# Nanobody variants against an oxidoreductase

The target was an oxidoreductase probably involved in sulfite reduction.

Target sequence: MPEVITKDGAIKQDSWVVVSRPEDGESLNMPEQPALIPADLWLAGKEHFEGRDDIGVWFDSHDEPEILEGLVNELPLIAVNFPKFADGRGYSIARLLRERFGYENELRAIGDVLLDQLQFMKRCGFDSYALREDKDASKAARALNFFSQGYQAATDTDVPLFRRRAS

Starting nanobody, numbered sequentially along the chain: QWQLVESGGGLVQAGGSLRLSCTASGFTVSLYNMGWYRQTAGNEREWVAFIAPGNIPFYADSVKGRFTISRDNAKNTVYLQMNSLKPEDTAVYYCAAKTVIRLIFTKYWGQGTPVTVSS

This is the structural model for those sequences.
């Protein structure tokens, strides 16, 4: 159900389901839809997921992405959870994935993702952003595009146009 | 070095229960994927269950609802509780520890404990 915003400001819906970490002693419940599962559980069970090309992973803010060094590009989608908007650890995870481990596929921000963070997330290497259901994806997409255009417009229009007439 | 010792196998009637134990030395079970495999004569070892760090179990479809994997960190031991046993569960059961280090999967095996389920 949640809408996903791309780094180009488009709004899409996809079928990816975020699978919560199970409670202690409970099995991971794999859906038939494309699924994002905890990264350490993907690694633990990867030989048992053979035949599916629609499994990705998510990292929580305290997780260590180094566990996937050398494996990242096997994953069509990696998501990073922001448990609170002020939590900066997700940005460090994204930079490690892109810059040190060479991840080339889709990187998604999930969780407490706010409109005014999208441009910074884009600069950190995120390709898409999943808003909570209570956020307006259209407003978020416009904010992403406005920031780019408004910044340029502010530098171009310091002189009032009505003073330019001479003839 | 790393050793795994299985125990608890034996002869049991169909519908009965057994609890297998796997005690580890040289490493801490809670830090690794710990699992159970079984093998019948002339066949490859078949995965049964494993427990990931964070206490998350995984089960083969053939044993879901009947078998429970668990661990006791104080005893450095992994258990397989096998309920509602069937003659098809007859096999030698092996404990395994599995590591993943830079794309290399390494398994360490115990010597196995035989289980026979009579009809």
């Amino acid at each position: 159900m949640p809408e996903v915003i791309t780094k180009d400001g488009a709004i899409k819906q996809d079928s990816w389901v975020v699978v919560s970490r199970p409670e202690d002693g409970e099995s991971l419940n794999m859906p038939e839809q494309p699924a994002l599962i905890p990264a350490d559980l993907w690694l633990a069970g990867k030989e048992h997921f053979e035949g599916r090309d629609d499994i990705g992973v998510w990292f929580d803010s305290h997780d260590e992405p180094e566990i996937l060094e050398g494996l990242v590009n096997e994953l069509p989608l990696i998501a990073v959870n922001f448990p609170k908007f002020a939590d900066g650890r997700g940005y460090s995870i994204a930079r490690l994935l892109r810059e040190r481990f060479g991840y080339e596929n889709e990187l998604r921000a999930i969780g407490d993702v706010l409109l005014d963070q999208l441009q910074f997330m884009k600069r950190c290497g995120f390709d898409s952003y999943a808003l909570r259901e209570d956020k307006d994806a259209s407003k978020a997409a416009r904010a992403l595009n406005f920031f780019s255009q408004g910044y340029q417009a502010a530098t171009d229009t310091d002189v009032p146009l009505f003073r330019r007439r001479a003839s | 070095q790393w050793q795994l010792v299985e125990s608890g196998g034996g002869l049991v009637q169909a519908g009965g229960s057994l609890r297998l134990s796997c005690t580890a030395s040289g490493f801490t079970v809670s830090l690794y994927n710990m699992g159970w495999y079984r093998q019948t004569a002339g066949n490859e070892r078949e995965w049964v269950a494993f427990i990931a760090p964070g206490n998350i179990p995984f089960y083969a479809d053939s044993v879901k609802g009947r078998f429970t994997i668990s661990r006791d960190n104080a005893k450095n031991t992994v258990y397989l509780q096998m309920n509602s046993l069937k003659p098809e569960d007859t096999a030698v059961y092996y404990c395994a520890a599995k590591t993943v280090i830079r794309l290399i999967f390494t398994k360490y095996w115990g010597q196995g404990t035989p289980v026979t389920v009579s009809s």

None of these binders was made or assayed, and all structures and binding effects are predictions.

## CDR2 and CDR1 at the target's D24 loop and A44 helix

Candidate 1, carrying N55->G, underperformed its parent, the starting design, in predicted binding. In the binder's CDR2, N55 had rested against target D24 and shared a backbone hydrogen bond with target G25. The glycine variant could not be placed reliably on the target. Removing the side chain may have both cost the D24 contact and loosened the loop.

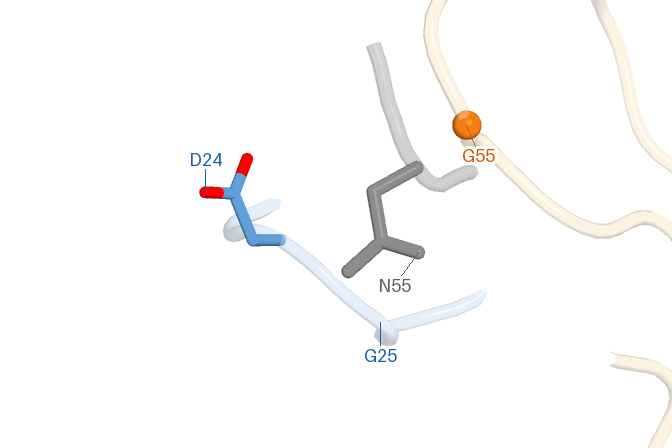
N55->G beside target D24 and G25, with the old side chain in gray, the new one in orange and target residues in blue. These views use one predicted model apiece and draw its polar contacts as dashes; only those that persist from model to model count as bonds in the text.

Candidate 2, N55->Y, seemed to hurt modelled binding. It gave no dependable complex to compare with asparagine's contacts at target D24 and G25. Since neither removing nor enlarging the side chain helped, this target loop probably suited a compact polar group.

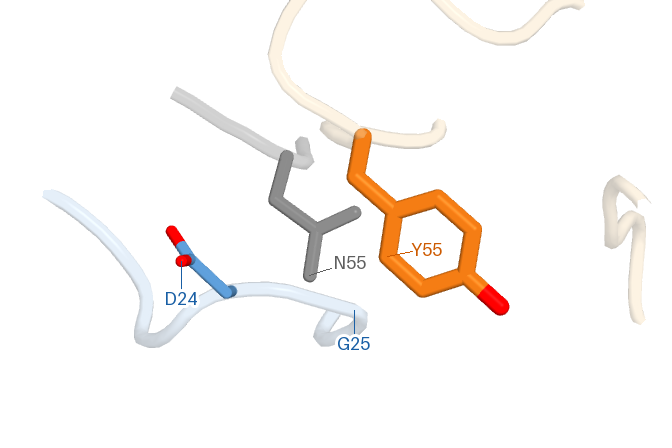
N55->Y with target D24 and G25.

Introducing A52->K in candidate 3 lowered predicted binding. The CDR2 alanine had only grazed target L41 and A44, and the lysine variant's position on the target was uncertain. A long, charged side chain was plausibly hard to accommodate beside these nonpolar helix residues.

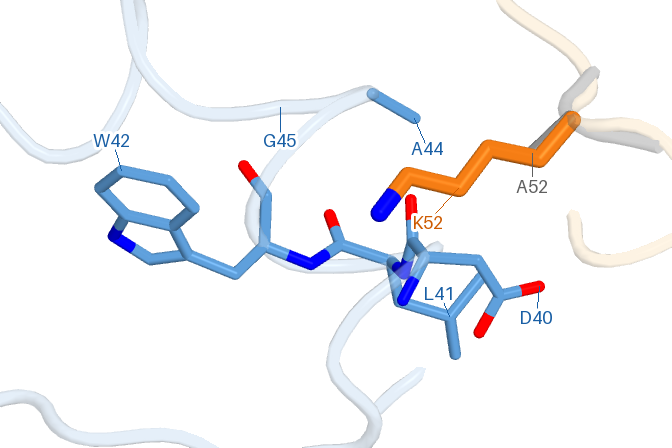
A52->K laid onto the parent's pose, near target L41, A44 and G45.

In candidate 4, N33->Y was computed to be an affinity-reducing replacement. N33, in CDR1, had lain against target A44 and hydrogen-bonded to its backbone. No reliable arrangement emerged with tyrosine, whose ring may have been too large for such a close approach to the helix. The starting design remained the parent.

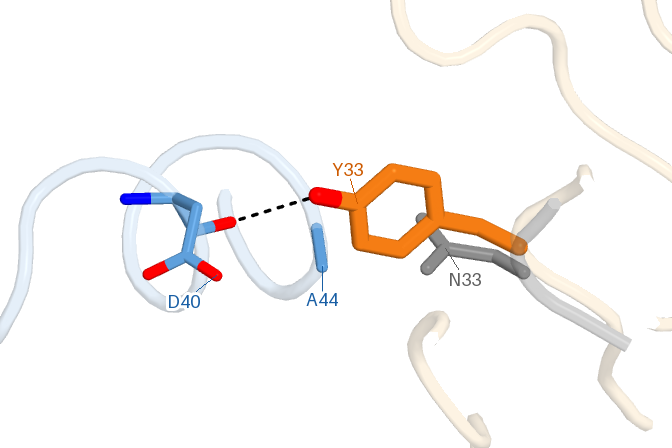
N33->Y with target D40 and A44.

## CDR3 at target E69 and E47

Candidate 5, carrying L103->G, far outperformed the parent in predicted binding. The CDR3 leucine had leaned on target G70. Glycine instead formed a backbone-to-backbone hydrogen bond with target E69, and the neighbouring binder residue R102 gained contact with that glutamate. Having no side chain and unusual backbone freedom, glycine probably let the two loops approach more closely. This candidate became the parent.

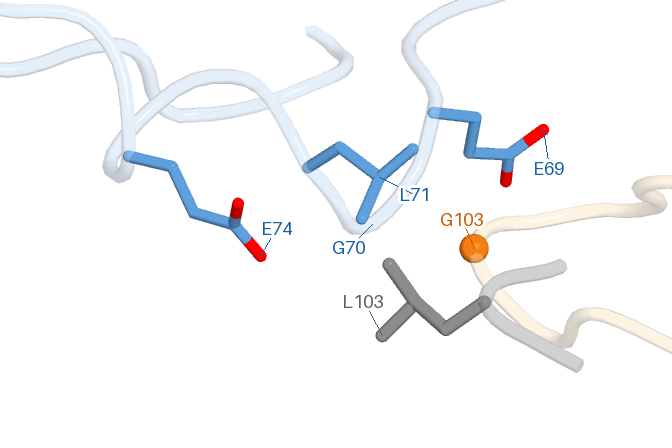
L103->G with target E69, G70 and L71.

Candidate 6, K107->A, seemed to matter little for modelled binding. The CDR3 lysine's salt bridge to target E47 disappeared, alanine made no lasting contact, and binder K98 lost its hydrogen bond to the backbone of target A44. These losses did not explain the neutral result, although a salt bridge can contribute little once the cost of shedding water is paid. The parent kept K107.

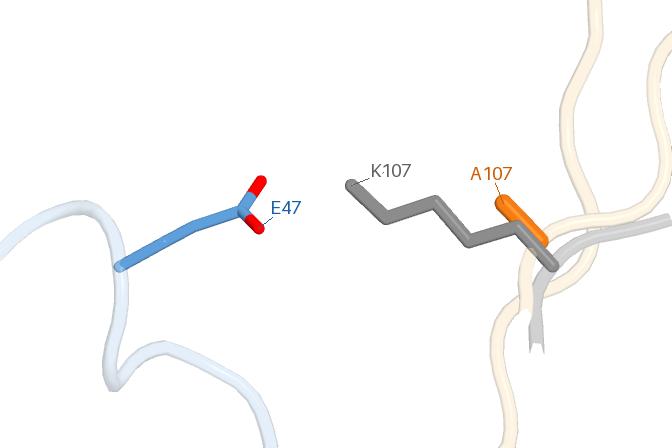
K107->A with target E47.

## CDR1 and CDR2 along target R21–S27 and D40–F49

Introducing P57->Q in candidate 7 sharply lowered predicted binding. The CDR2 proline had lain along target G25, E26 and S27, whereas the glutamine variant had no trustworthy placement. Proline's ring likely supplied both a compact contact surface and a backbone restraint, neither of which a flexible glutamine would reproduce.

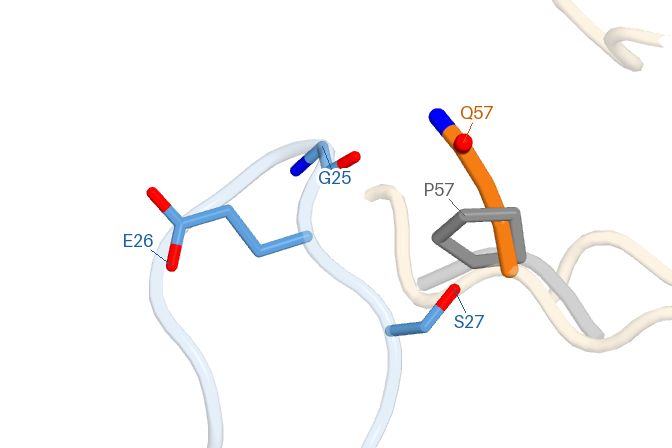
P57->Q laid onto the parent's pose, beside target G25, E26 and S27.

In candidate 8, N33->T was computed to be an affinity-enhancing replacement. In the current parent, binder N33 still touched target A44 but no longer hydrogen-bonded to it. Threonine touched the same residue, so the contacts alone did not account for the gain. Its short, branched side chain and methyl group may have fitted the alanine better than an amide did. T33 was carried forward alongside G103.

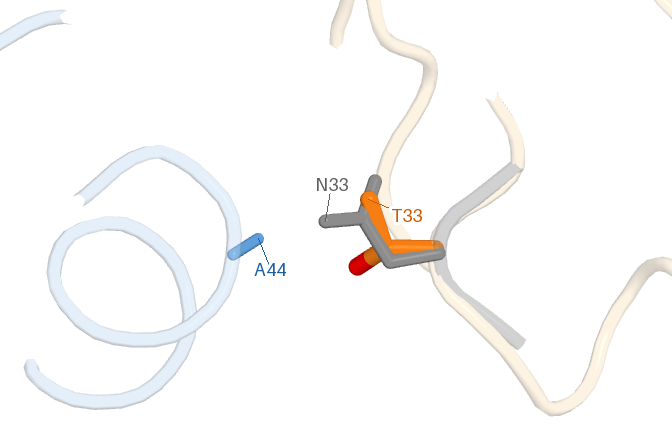
N33->T with target A44.

Candidate 9, carrying G54->S, outperformed the parent in predicted binding. The CDR2 glycine had only brushed target D24, while serine came lightly against target R21, D24, D40 and L41. None of these contacts was firm enough to establish a cause. A small hydroxyl-bearing side chain may have suited this largely polar gap between loop and helix, or steadied the binder's turn. S54 joined T33 and G103 in the parent.

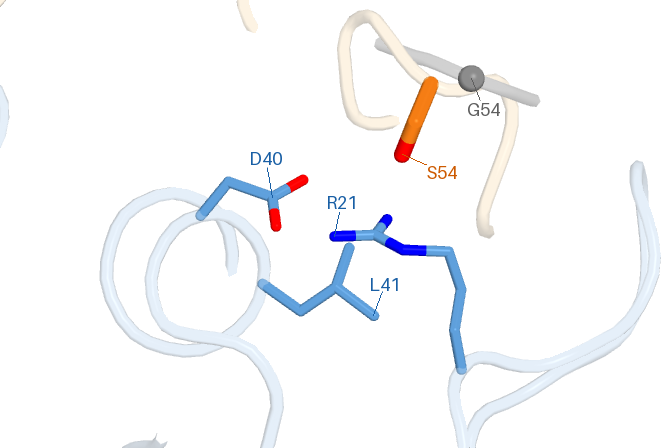
G54->S with target R21, D40 and L41.

Candidate 10, F58->Y, seemed to hurt modelled binding severely. The CDR2 phenylalanine had nestled among target L41, G45, H48 and F49. Tyrosine added only a hydroxyl, yet the complex could no longer be modelled with confidence. This mostly nonpolar site probably offered the hydroxyl too little room or no hydrogen-bonding partner.

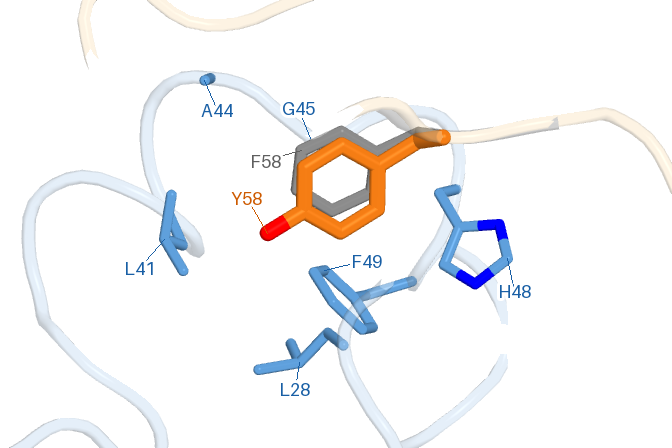
F58->Y laid onto the parent's pose, among target L41, G45, H48 and F49.

## CDR3 and CDR1 on the helical face

Introducing V100->I in candidate 11 greatly lowered predicted binding. The CDR3 valine had sat against target L43. With isoleucine the binder shifted, and the new side chain merely skimmed target R52. Binder Y37 lost its contact with target E47, binder F105 came away from target L71, and the salt bridge from binder K107 to target E47 broke. One extra carbon was apparently enough to disturb a close fit, with effects well beyond the replaced residue.

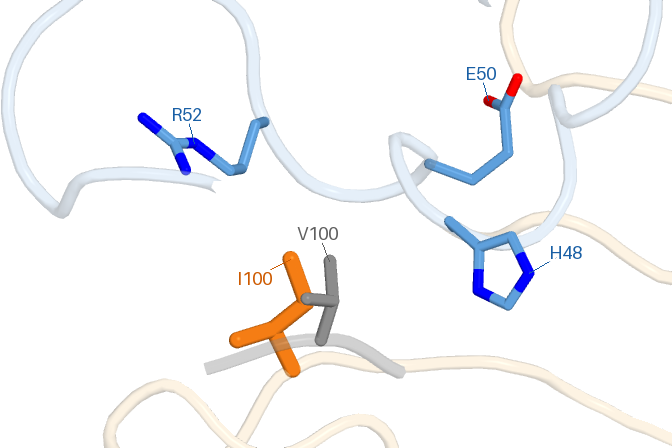
V100->I with the parent laid onto the new pose, near target H48, E50 and R52.

In candidate 12, T33->S was computed to be a strongly affinity-reducing replacement. Threonine had pressed against target A44, and the serine variant found no convincing position on the target. Serine keeps the hydroxyl but lacks the methyl branch, which suggested that the branch mattered. Together with asparagine and tyrosine, this pointed to a need for threonine's particular shape, since being small and polar was not enough.

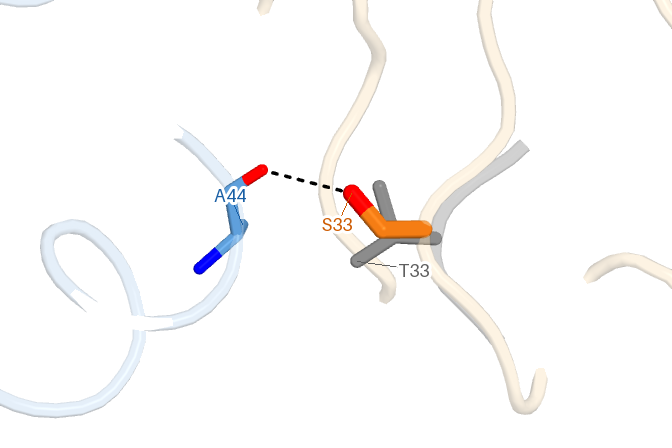
T33->S with target A44.

## CDR2 and CDR3 at the flanking target loops

Candidate 13, carrying N55->G on the current parent, fell far short of that parent in predicted binding. Here binder N55 had hydrogen-bonded to target D24 as well as resting on it, and had kept its backbone bond to target G25. Glycine retained only a faint contact with G25. Although glycine has the atoms for that backbone bond, the asparagine side chain seemed necessary to hold them in place. The penalty was larger than in candidate 1, perhaps because there was now a D24 hydrogen bond to lose.

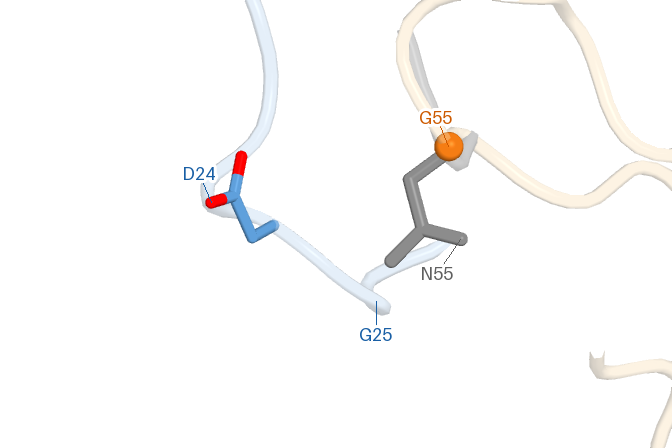
N55->G with target D24 and G25.

Candidate 14, G103->R, seemed to hurt modelled binding badly. Arginine lay against target E69 and G70 and formed a salt bridge with E69, but glycine's backbone hydrogen bond to E69 was gone. Binder V100 also lost its contact with target L43, and binder R102 no longer rested on target E69. The favorable charge pair apparently could not make up for the disturbed seating of CDR3.

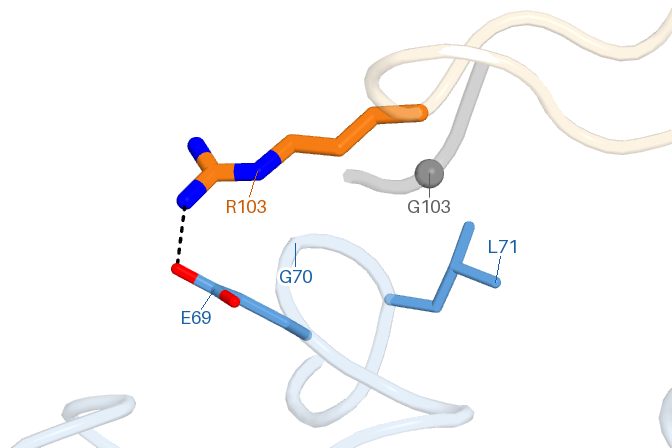
G103->R with target E69, G70 and L71.

Introducing S54->M in candidate 15 lowered predicted binding. Of serine's light contacts with target R21, D24, D40 and L41, methionine kept only the one with R21. Such marginal contacts offered little explanation, but a long, nonpolar side chain plausibly suited these mostly charged surroundings less well. Serine ranked above both glycine and methionine here.

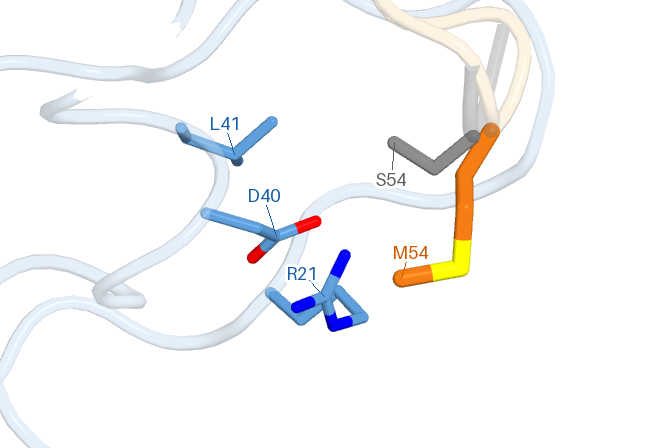
S54->M with target R21, D40 and L41.

In candidate 16, I56->N was computed to reduce affinity by a wide margin. The CDR2 isoleucine had bridged target P22 in the loop and L41 in the helix. The asparagine variant yielded no reliable complex. Although similar in size, its amide was probably a poor match for these two nonpolar side chains, which could not replace its hydrogen bonds to water.

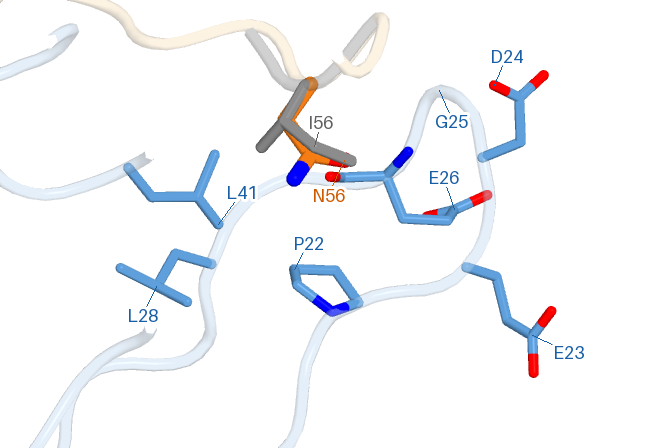
I56->N laid onto the parent's pose, near target P22, D24, L28 and L41.

Candidate 17, carrying G103->F, greatly underperformed the parent in predicted binding. The ring contacted target E69 and G70, but the backbone hydrogen bond to E69 was lost. As with arginine, binder V100 and R102 no longer rested on target L43 and E69, respectively. Leucine, arginine and phenylalanine all ranked far below glycine, suggesting that bulk at this position obstructed the loop whatever its chemistry.

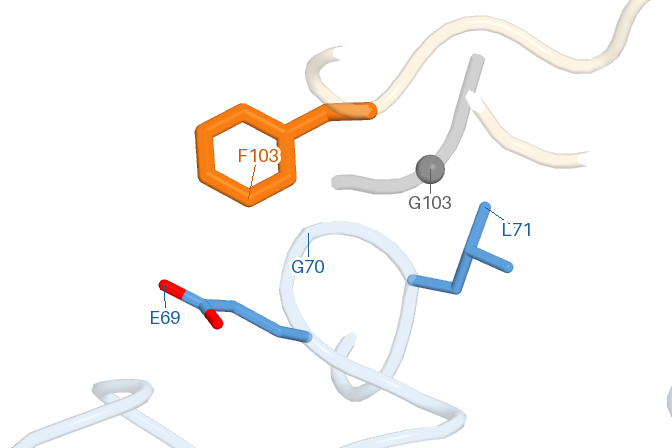
G103->F with target E69, G70 and L71.

## The whole interface

The best design was candidate 9, which carried N33->T + G54->S + L103->G. It ranked far above the starting design in predicted binding, and its interface was modelled with confidence.

Final sequence: QWQLVESGGGLVQAGGSLRLSCTASGFTVSLYTMGWYRQTAGNEREWVAFIAPSNIPFYADSVKGRFTISRDNAKNTVYLQMNSLKPEDTAVYYCAAKTVIRGIFTKYWGQGTPVTVSS

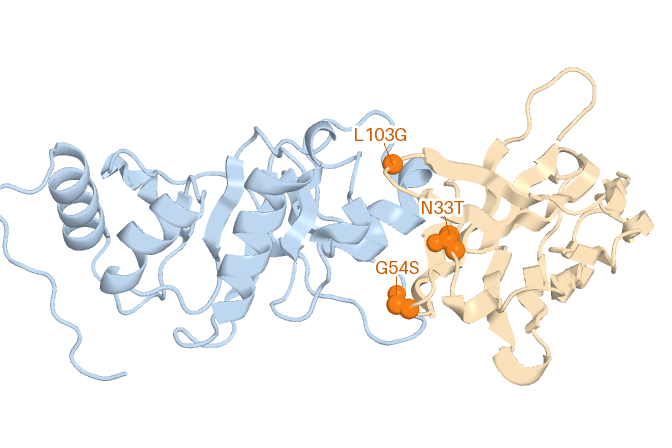
The final complex, with the target in pale blue, the binder in pale orange and the side chains that differ from the start as orange spheres.

The predictions favored a binder that covered the target's D40–F49 helical face with closely fitted side chains. Binder T33 supplied a short, branched group at target A44, V100 a compact hydrophobe at target L43, and F58 a plain aromatic ring among target L41, G45, H48 and F49. Even the similar residues serine, isoleucine and tyrosine, respectively, were heavily penalized. Binder Y37, W47, F50, K98 and K107 surrounded target E47, while binder F105 spanned target L43, K46 and L71. Of that group only K107 was varied, and it appeared dispensable.

At the target's R21–S27 loop, the predictions favored a small polar serine at binder position 54, a hydrogen-bonding asparagine at 55, a hydrophobic isoleucine at 56 and a rigid proline at 57. At the target's E69–L71 loop, they favored glycine at binder position 103, whose backbone bonded to target E69 while binder R102 supplied the salt bridge. They disfavored long or bulky side chains at binder positions 33, 52, 54 and 103, added polarity at 56 and 58, and the loss of N55 or P57.